# A nanobody against a Spirochaetales NifU family protein

The target is a NifU family protein from Spirochaetales.

Target sequence: MADNIEKSVIDAINAIRPALQNDGGDIEFINYDAESKNAHVKLVGACAGCPMSQLTLTNGVQRYIRETVDPEITVINDNQI

Starting nanobody, numbered sequentially along the chain: QVQLVESGGGLVQAGGSLRLSCAASGFIYSLSFIYWYRQAPGKEREWVAAILRAFPITEYADSVKGRFTISRDNAKNTVYLQMNSLKPEDTAVYYCYVDDGGEYWGQGTQVTVSA

Structure prediction before any mutation:
Amino acid sequence: MADNIEKSVIDAINAIRPALQNDGGDIEFINYDAESKNAHVKLVGACAGCPMSQLTLTNGVQRYIRETVDPEITVINDNQI
Amino acid sequence: QVQLVESGGGLVQAGGSLRLSCAASGFIYSLSFIYWYRQAPGKEREWVAAILRAFPITEYADSVKGRFTISRDNAKNTVYLQMNSLKPEDTAVYYCYVDDGGEYWGQGTQVTVSA
């Protein structure tokens, strides 16, 4: 069932939040699509205001989730769709 | 604005070790990677290693796996590259790099490995 993976993605995102909050930003979990293995997030606060910073931060979130949850997960930043 | 200063380069015999430091100043996002690159004379700059700033997640080029270790000390805003079992092929200028909404390069530190 996808619930276990989705919970792990949410837990990983919650582990990331203190680092982003210390930077003046934050991250929201939007959804996890088990068929595509896409985890949708939204960067907020200071993290949301610069397109190049959003790409860098999205890649960092993705690397963390791939290391801690599932190496096939792709993180989609919904700010930039 | 980010400034990066490398240090720790020098001359070492093959099989030896060196530890490079990259001292950063200015703001870097916590989920940015900090990288080591190197450039040998007459060659293109090549990626060596990367570390995610906020978490101990690392990556290495195949040519250095098992010999080099990247690490960080966030309290000092410093990234290290421990280079062991050095080979003459590792001779290069080593650069610290971050892409954090702009590209920031250090000035480089020379590593020379003699036979």
């Amino acid at each position: 069932m996808a619930d276990n993976i989705e919970k792990s993605v949410i837990d990983a995102i919650n582990a990331i939040r203190p680092a982003l909050q210390n930077d003046g930003g934050d991250i929201e979990f939007i959804n996890y699509d088990a068929e595509s293995k896409n985890a949708h997030v939204k960067l907020v606060g200071a993290c949301a205001g610069c397109p190049m910073s959003q790409l860098t931060l999205t890649n960092g979130v993705q690397r963390y989730i791939r290391e801690t949850v599932d190496p096939e997960i792709t993180v989609i930043n919904d700010n930039q769709i | 604005q980010v400034q990066l200063v490398e240090s720790g380069g020098g001359l070492v015999q093959a099989g030896g070790s060196l530890r490079l430091s990259c001292a950063a100043s200015g703001f870097i996002y916590s989920l940015s990677f900090i990288y080591w690159y190197r450039q040998a004379p007459g060659k293109e700059r090549e990626w060596v290693a990367a570390i995610l700033r906020a978490f101990p997640i690392t990556e290495y080029a195949d040519s250095v796996k098992g010999r080099f270790t990247i690490s960080r000390d966030n309290a000092k805003n410093t990234v290290y590259l421990q280079m062991n079992s050095l080979k003459p092929e590792d001779t290069a200028v080593y650069y610290c790099y971050v892409d954090d909404g702009g590209e920031y390069w250090g000035q480089g530190t020379q590593v020379t490995v003699s036979a």

Every structure and binding effect described here is a computational prediction, not a measurement.

## CDR1 at the target's Ala19 and Asp23

The first variant carries Ser30Asn, and the binder is now predicted to bind the target more readily. Ser30, in CDR1, lies against the target's Ala19 and hydrogen-bonds to its Asp23 through both backbone and side chain. Asparagine keeps all that, rests against Asp23 and adds a hydrogen bond to the Ala19 backbone. The amide's longer reach probably explains the gain, and this variant becomes the current lead.

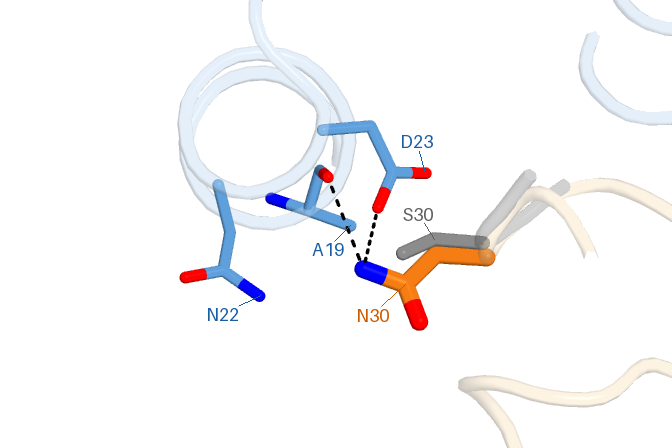
Ser30Asn, with the old side chain in gray, the new one in orange, and the target's Ala19, Asn22 and Asp23 in blue. The close-ups each come from a single predicted structure, whose polar contacts are dashed; the discussion ignores those that don't recur across predictions.

## Side chains along the target's helices

For Phe27Tyr + Phe55Met + Gly101Thr, the predicted outcome is a large loss of affinity. In the current lead, Phe27 in CDR1 meets the target's Asp23, Phe55 in CDR2 covers its Ala19 and Tyr64, and Gly101 in CDR3 grazes its Met52, Ser53 and Thr56. The variant cannot be placed reliably on the target, and no single swap can be blamed.

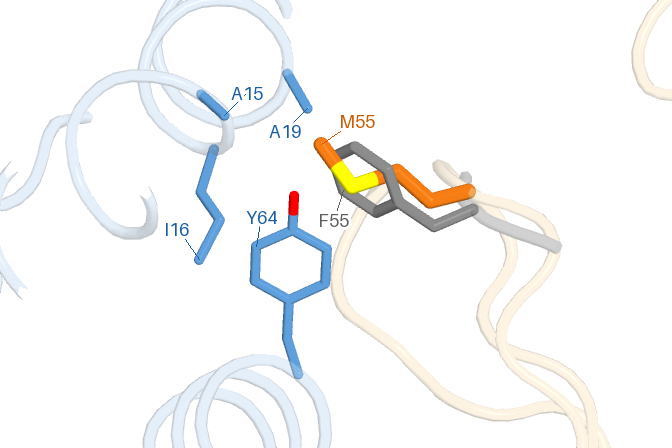
Phe55Met beside the target's Ala15, Ile16, Ala19 and Tyr64.

With Tyr29Gln + Ile57Ala + Asp100Thr, the binder is expected to grip the target far worse. Tyr29 in CDR1 lies across the target's Asp23, Ser53 and Leu57, hydrogen-bonding to Ser53. Ile57 in CDR2 leans on its Arg63, Tyr64 and Glu67, while Asp100 in CDR3 only brushes the surface. No convincing complex emerges, perhaps because so much aromatic and aliphatic surface goes at once.

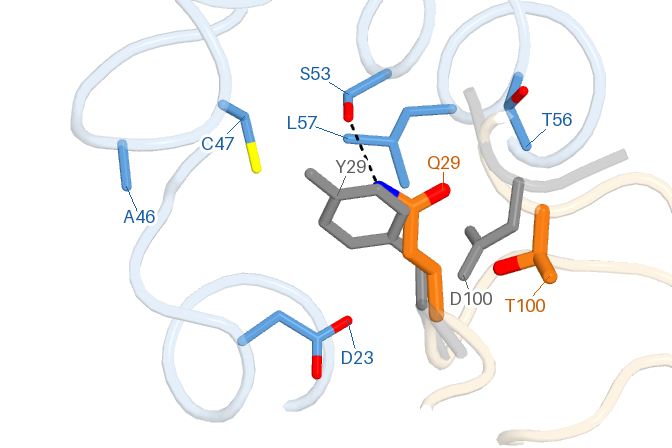
Tyr29Gln and Asp100Thr near the target's Asp23, Ser53, Thr56 and Leu57.

Ile57Leu alone greatly weakens predicted binding. Isoleucine's fit against the target's Arg63, Tyr64 and Glu67 gives way to an uncertain binding mode. The two side chains match in size and are both hydrophobic, so the position of the branch may be what matters.

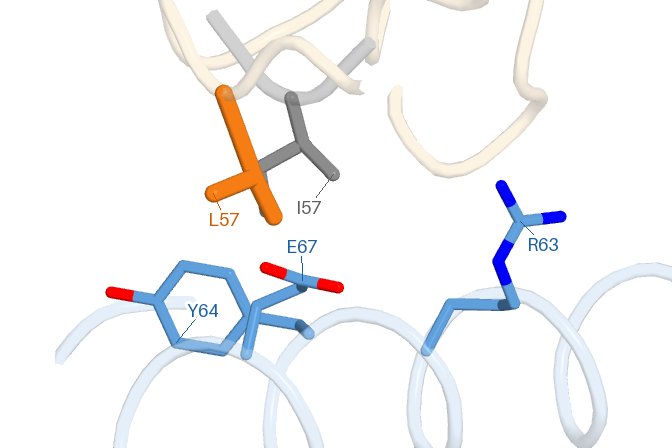
Ile57Leu with the target's Arg63, Tyr64 and Glu67.

Phe33Trp is computed to be strongly affinity-reducing. Phe33, in CDR1, rests on the target's Arg63, a common partner for an aromatic ring. The larger indole may not fit there, though the model leaves its placement in doubt.

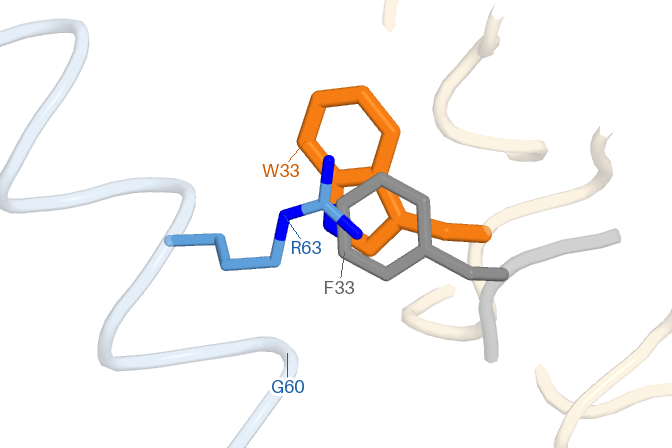
Phe33Trp beside the target's Gly60 and Arg63.

## Around the target's Ile16, Leu20 and Asp23

What Leu31Lys + Leu52Ile + Asp99Ser produces is much weaker predicted binding. In the current lead, Leu31 in CDR1 nestles against the target's Ile16 and Leu20, Leu52 in CDR2 just reaches its Gly60, and Asp99 in CDR3 makes a backbone hydrogen bond to its Thr56. The variant has no dependable orientation. A charge on a hydrophobic patch is the natural suspect, but the lysine is not tested alone.

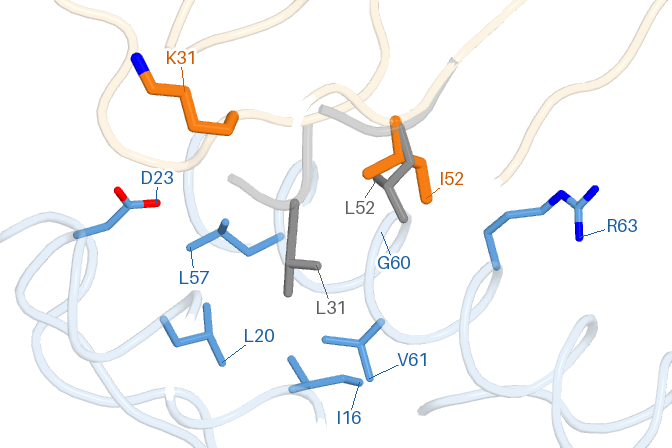
Leu31Lys and Leu52Ile, overlaid on the earlier design's pose, near the target's Ile16, Leu20 and Gly60.

Given Leu31Asn alone, the binder is predicted to bind far less readily. Leucine's contact with the target's Ile16 and Leu20 has no reliably modelled replacement. Asparagine is roughly similar in shape, but its amide needs hydrogen-bond partners that those side chains cannot offer.

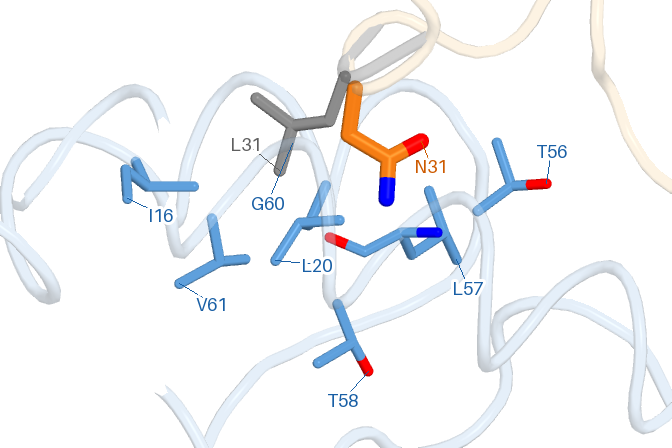
Leu31Asn, overlaid on the earlier design's pose, among the target's Ile16, Leu20, Leu57 and Val61.

For Phe27Tyr alone, the prediction is a loss of affinity. The ring stays against the target's Asp23 and gains a hydrogen bond to it, while the binder's Asp99 loses its backbone hydrogen bond to the target's Thr56. The new bond may not repay that loss and the cost of taking water away from a carboxylate.

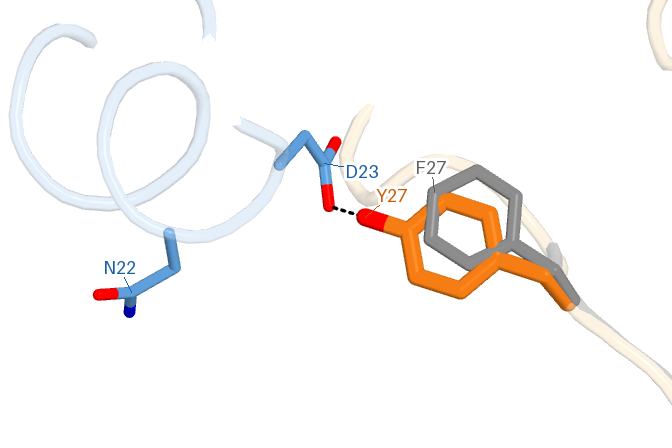
Phe27Tyr next to the target's Asn22 and Asp23.

With Leu31Pro, the modelled grip is far worse, and the complex is no longer well defined. Proline is nonpolar, but it probably lacks leucine's reach toward the target's Ile16 and Leu20, and its ring could distort the CDR1 backbone.

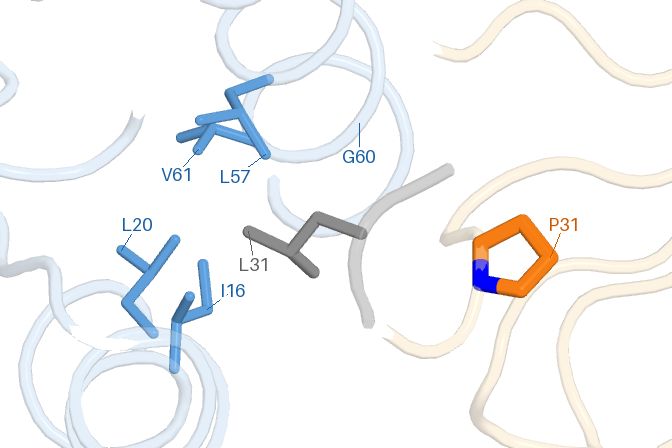
Leu31Pro, overlaid on the earlier design's pose, with the target's Ile16, Leu20, Leu57 and Val61.

Phe55Ile sharply weakens computed binding. The phenyl ring spans the target's Ala19 and Tyr64 in the current lead, whereas isoleucine yields no trustworthy arrangement. Hydrophobicity alone seems insufficient here, and a broad, flat side chain may suit the neighbouring tyrosine better.

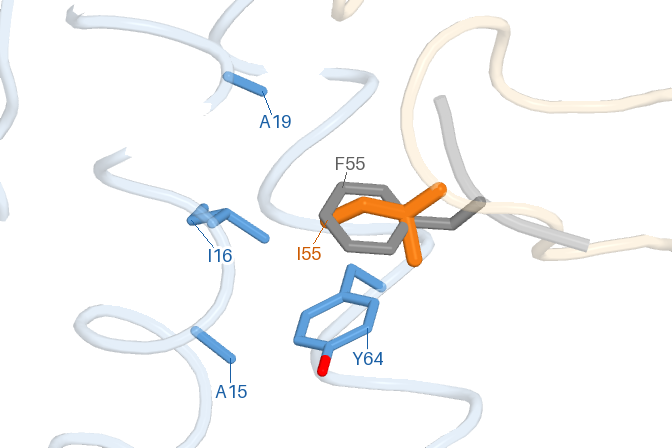
Phe55Ile beside the target's Ala15, Ile16, Ala19 and Tyr64.

Leu31Glu is predicted to be strongly affinity-reducing. The binder finds no settled position, plausibly because a carboxylate is costly to bury against the target's Ile16 and Leu20. That agrees with the lysine, asparagine and proline variants, all of which give up leucine's hydrophobic tip. The current lead still carries only Ser30Asn.

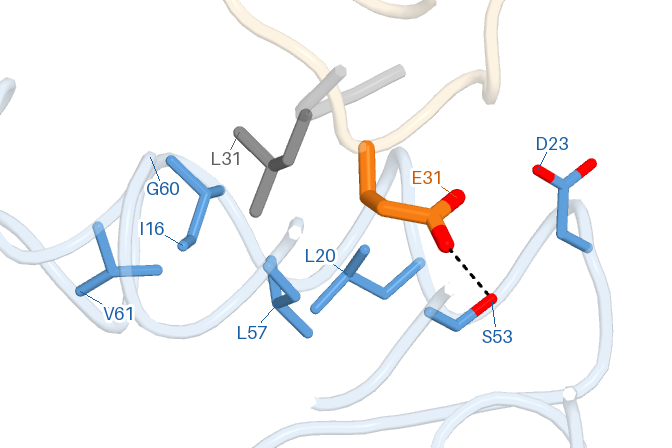
Leu31Glu among the target's Ile16, Leu20, Asp23 and Leu57.

## CDR3 at the target's Thr56

What Asp100Asn produces is tighter predicted binding. Aspartate skims the target's Ser53 and Thr56, and asparagine skims only Thr56, so these contacts do not explain the gain. Elsewhere, the binder's Asp99 trades its backbone hydrogen bond to Thr56 for a side-chain one, and Phe55 picks up the target's Ile16. The benefit may therefore be indirect. Asn100 joins Asn30 in the current lead.

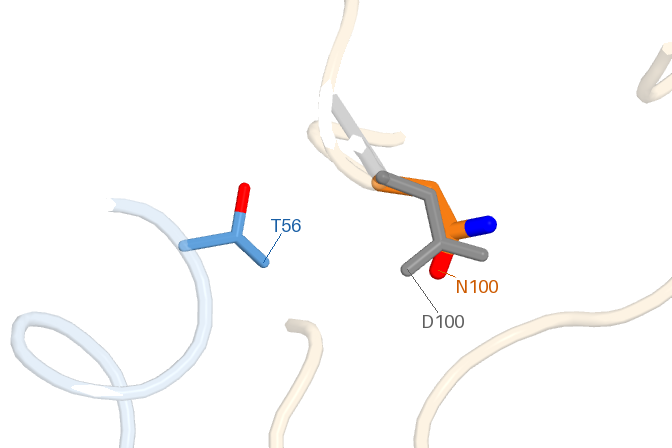
Asp100Asn beside the target's Thr56.

## CDR2 and its neighbours, from the target's Ala19 to Arg63

Carrying Tyr29Phe + Ala54Tyr + Ile57Leu, the binder is expected to bind much less readily. Phe29 stays on the target's Ser53 and Leu57 but has no hydroxyl to bond with Ser53. In CDR2, Tyr54 covers the target's Pro18 and Ala19, where alanine hardly reached Ala19, and Leu57 keeps isoleucine's contacts with its Tyr64 and Glu67. The missing hydrogen bond may contribute, as may Ile57Leu, which fares badly alone.

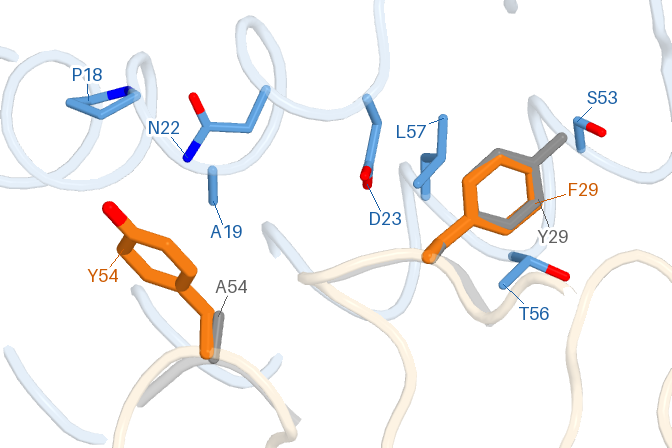
Tyr29Phe and Ala54Tyr with the target's Pro18, Ala19, Ser53 and Leu57.

For Ala50Asp + Leu52Asn + Ala54Tyr, the predicted outcome is a gain of affinity. Ala50 in CDR2 has no lasting contact, but Asp50 forms a salt bridge with the target's Arg63. Asn52 gives up leucine's faint touch on the target's Tyr64, Tyr54 settles on its Ala19, and the binder's Leu31 now also meets its Gly60. The charge pairing is an attractive explanation, although no variant isolates it. All three swaps enter the current lead.

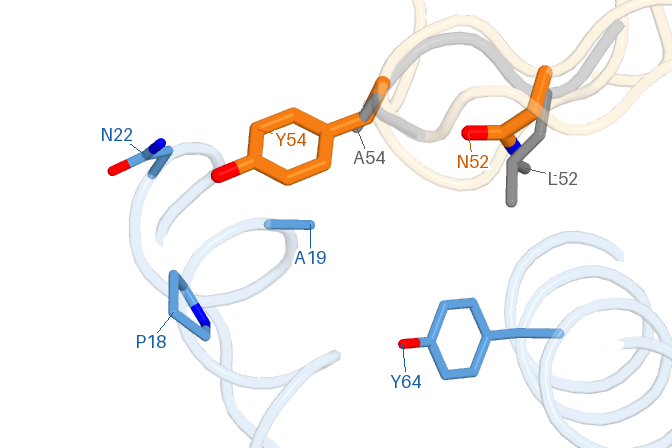
Ala54Tyr and Leu52Asn near the target's Pro18, Ala19, Asn22 and Tyr64.

With Asp50Glu, the binder is predicted to grip far worse. Aspartate pairs with the target's Arg63, and glutamate offers the same charge, yet the variant cannot be positioned with confidence. The extra methylene may crowd the site or misplace the carboxylate.

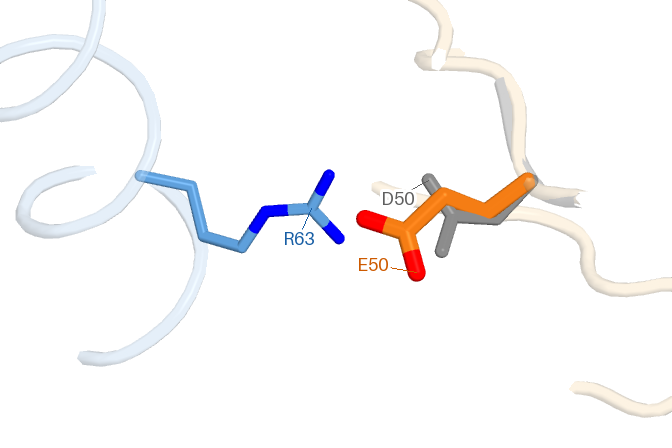
Asp50Glu, overlaid on the earlier design's pose, beside the target's Arg63.

Asn30Ser + Tyr54Asp + Ile57Phe greatly weakens modelled binding. Serine gives back the hydrogen bond to the target's Ala19 backbone, and Asp54 scarcely reaches the alanine that tyrosine covered. Phe57 keeps the target's Tyr64 and Glu67 and adds its Thr68. A looser hold around Ala19 is a plausible cause, though the bulkier residue at 57 could also cost something.

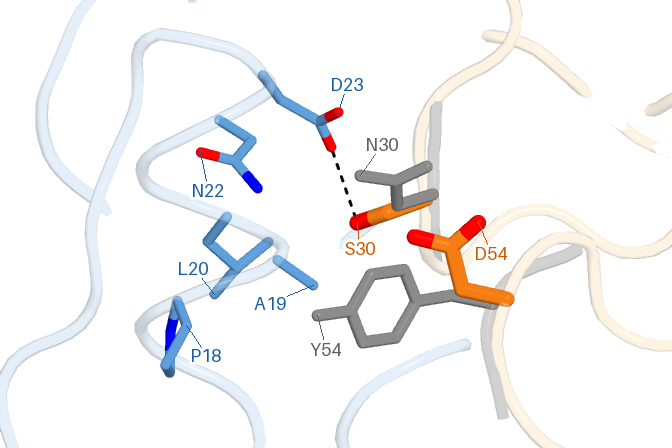
Asn30Ser and Tyr54Asp with the target's Pro18, Ala19, Asn22 and Asp23.

## The flanks at the target's Thr56 and Tyr64

Gly101Phe is computed to be strongly affinity-reducing. In the current lead, Gly101 makes a backbone hydrogen bond to the target's Thr56. Phenylalanine loses it and lies against the target's Cys50 and Met52, while the binder's Asp99 gains a backbone bond to Thr56. CDR3 apparently shifts to make room for the ring, and the added packing does not compensate.

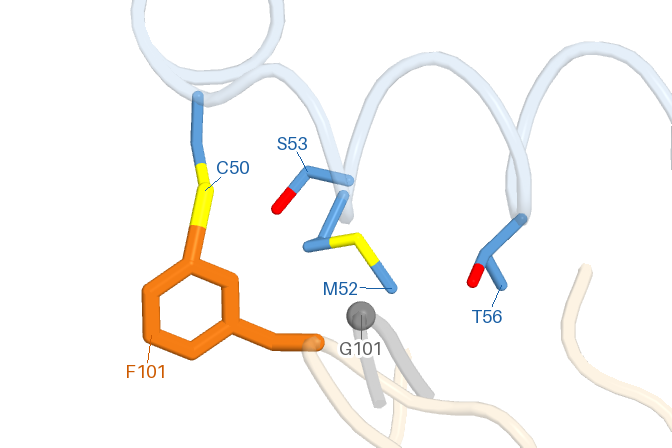
Gly101Phe near the target's Cys50, Met52, Ser53 and Thr56.

What Phe55Leu produces is weaker predicted binding. Leucine holds on to the target's Tyr64 but loses its Ala19, and the binder's Ile57 slips off the target's Glu67. As with isoleucine, a smaller aliphatic side chain seems unable to stand in for the ring.

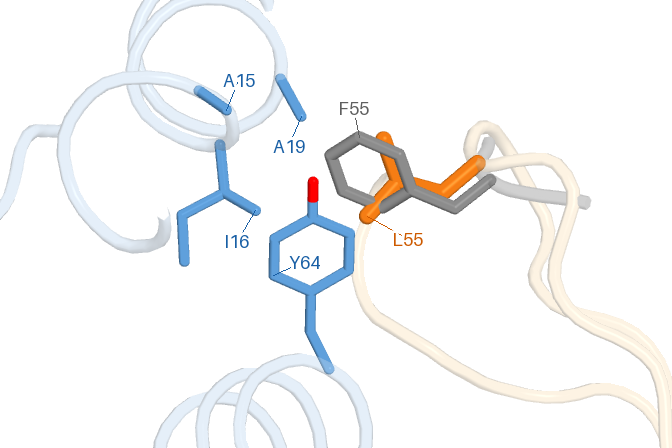
Phe55Leu beside the target's Ala15, Ile16, Ala19 and Tyr64.

## The whole interface

The best design carries Ser30Asn + Ala50Asp + Leu52Asn + Ala54Tyr + Asp100Asn and is predicted to bind far better than the starting nanobody, with a confidently modelled interface.

Its sequence: QVQLVESGGGLVQAGGSLRLSCAASGFIYNLSFIYWYRQAPGKEREWVADINRYFPITEYADSVKGRFTISRDNAKNTVYLQMNSLKPEDTAVYYCYVDNGGEYWGQGTQVTVSA

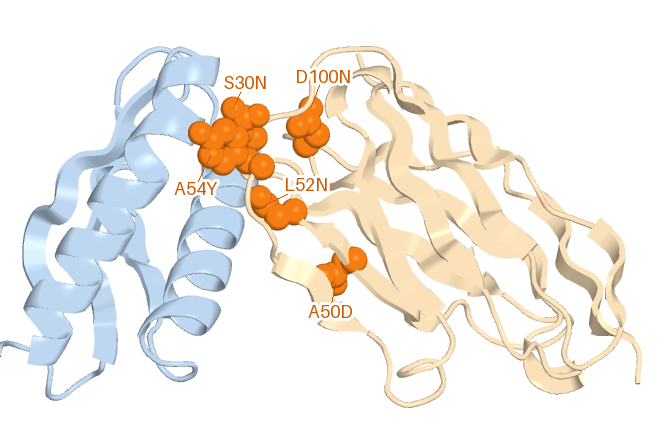
The final complex, with the target in pale blue, the binder in pale orange and the side chains that differ from the start as orange spheres.

The predictions favor closely fitted hydrophobic side chains on the binder: Leu31 against the target's Ile16, Leu20 and Gly60, Phe55 across its Ala19 and Tyr64, and Ile57 on its Tyr64 and Glu67. At the target's Arg63, they favor the binder's Phe33 ring alongside salt bridges from Asp50 and Glu59, though Glu59 is never varied.

Around the target's Ala19 and Asp23, they favor an amide at binder position 30 and phenylalanine at 27. Near its Thr56, they favor a neutral Asn100 between the hydrogen-bonding Asp99 and Gly101. The binder's Tyr29, bonded to the target's Ser53, and Tyr54, on its Ala19, also look useful, but positions 29, 52, 54 and 99 change only in combination, so their individual worth is uncertain.

The predictions argue against charge, polarity or proline at 31, aliphatic replacements at 55, and extra bulk at 33 or 101. Even Ile57Leu and Asp50Glu bring large predicted losses, which suggests that this target needs side chains matched in length and shape as well as in chemistry.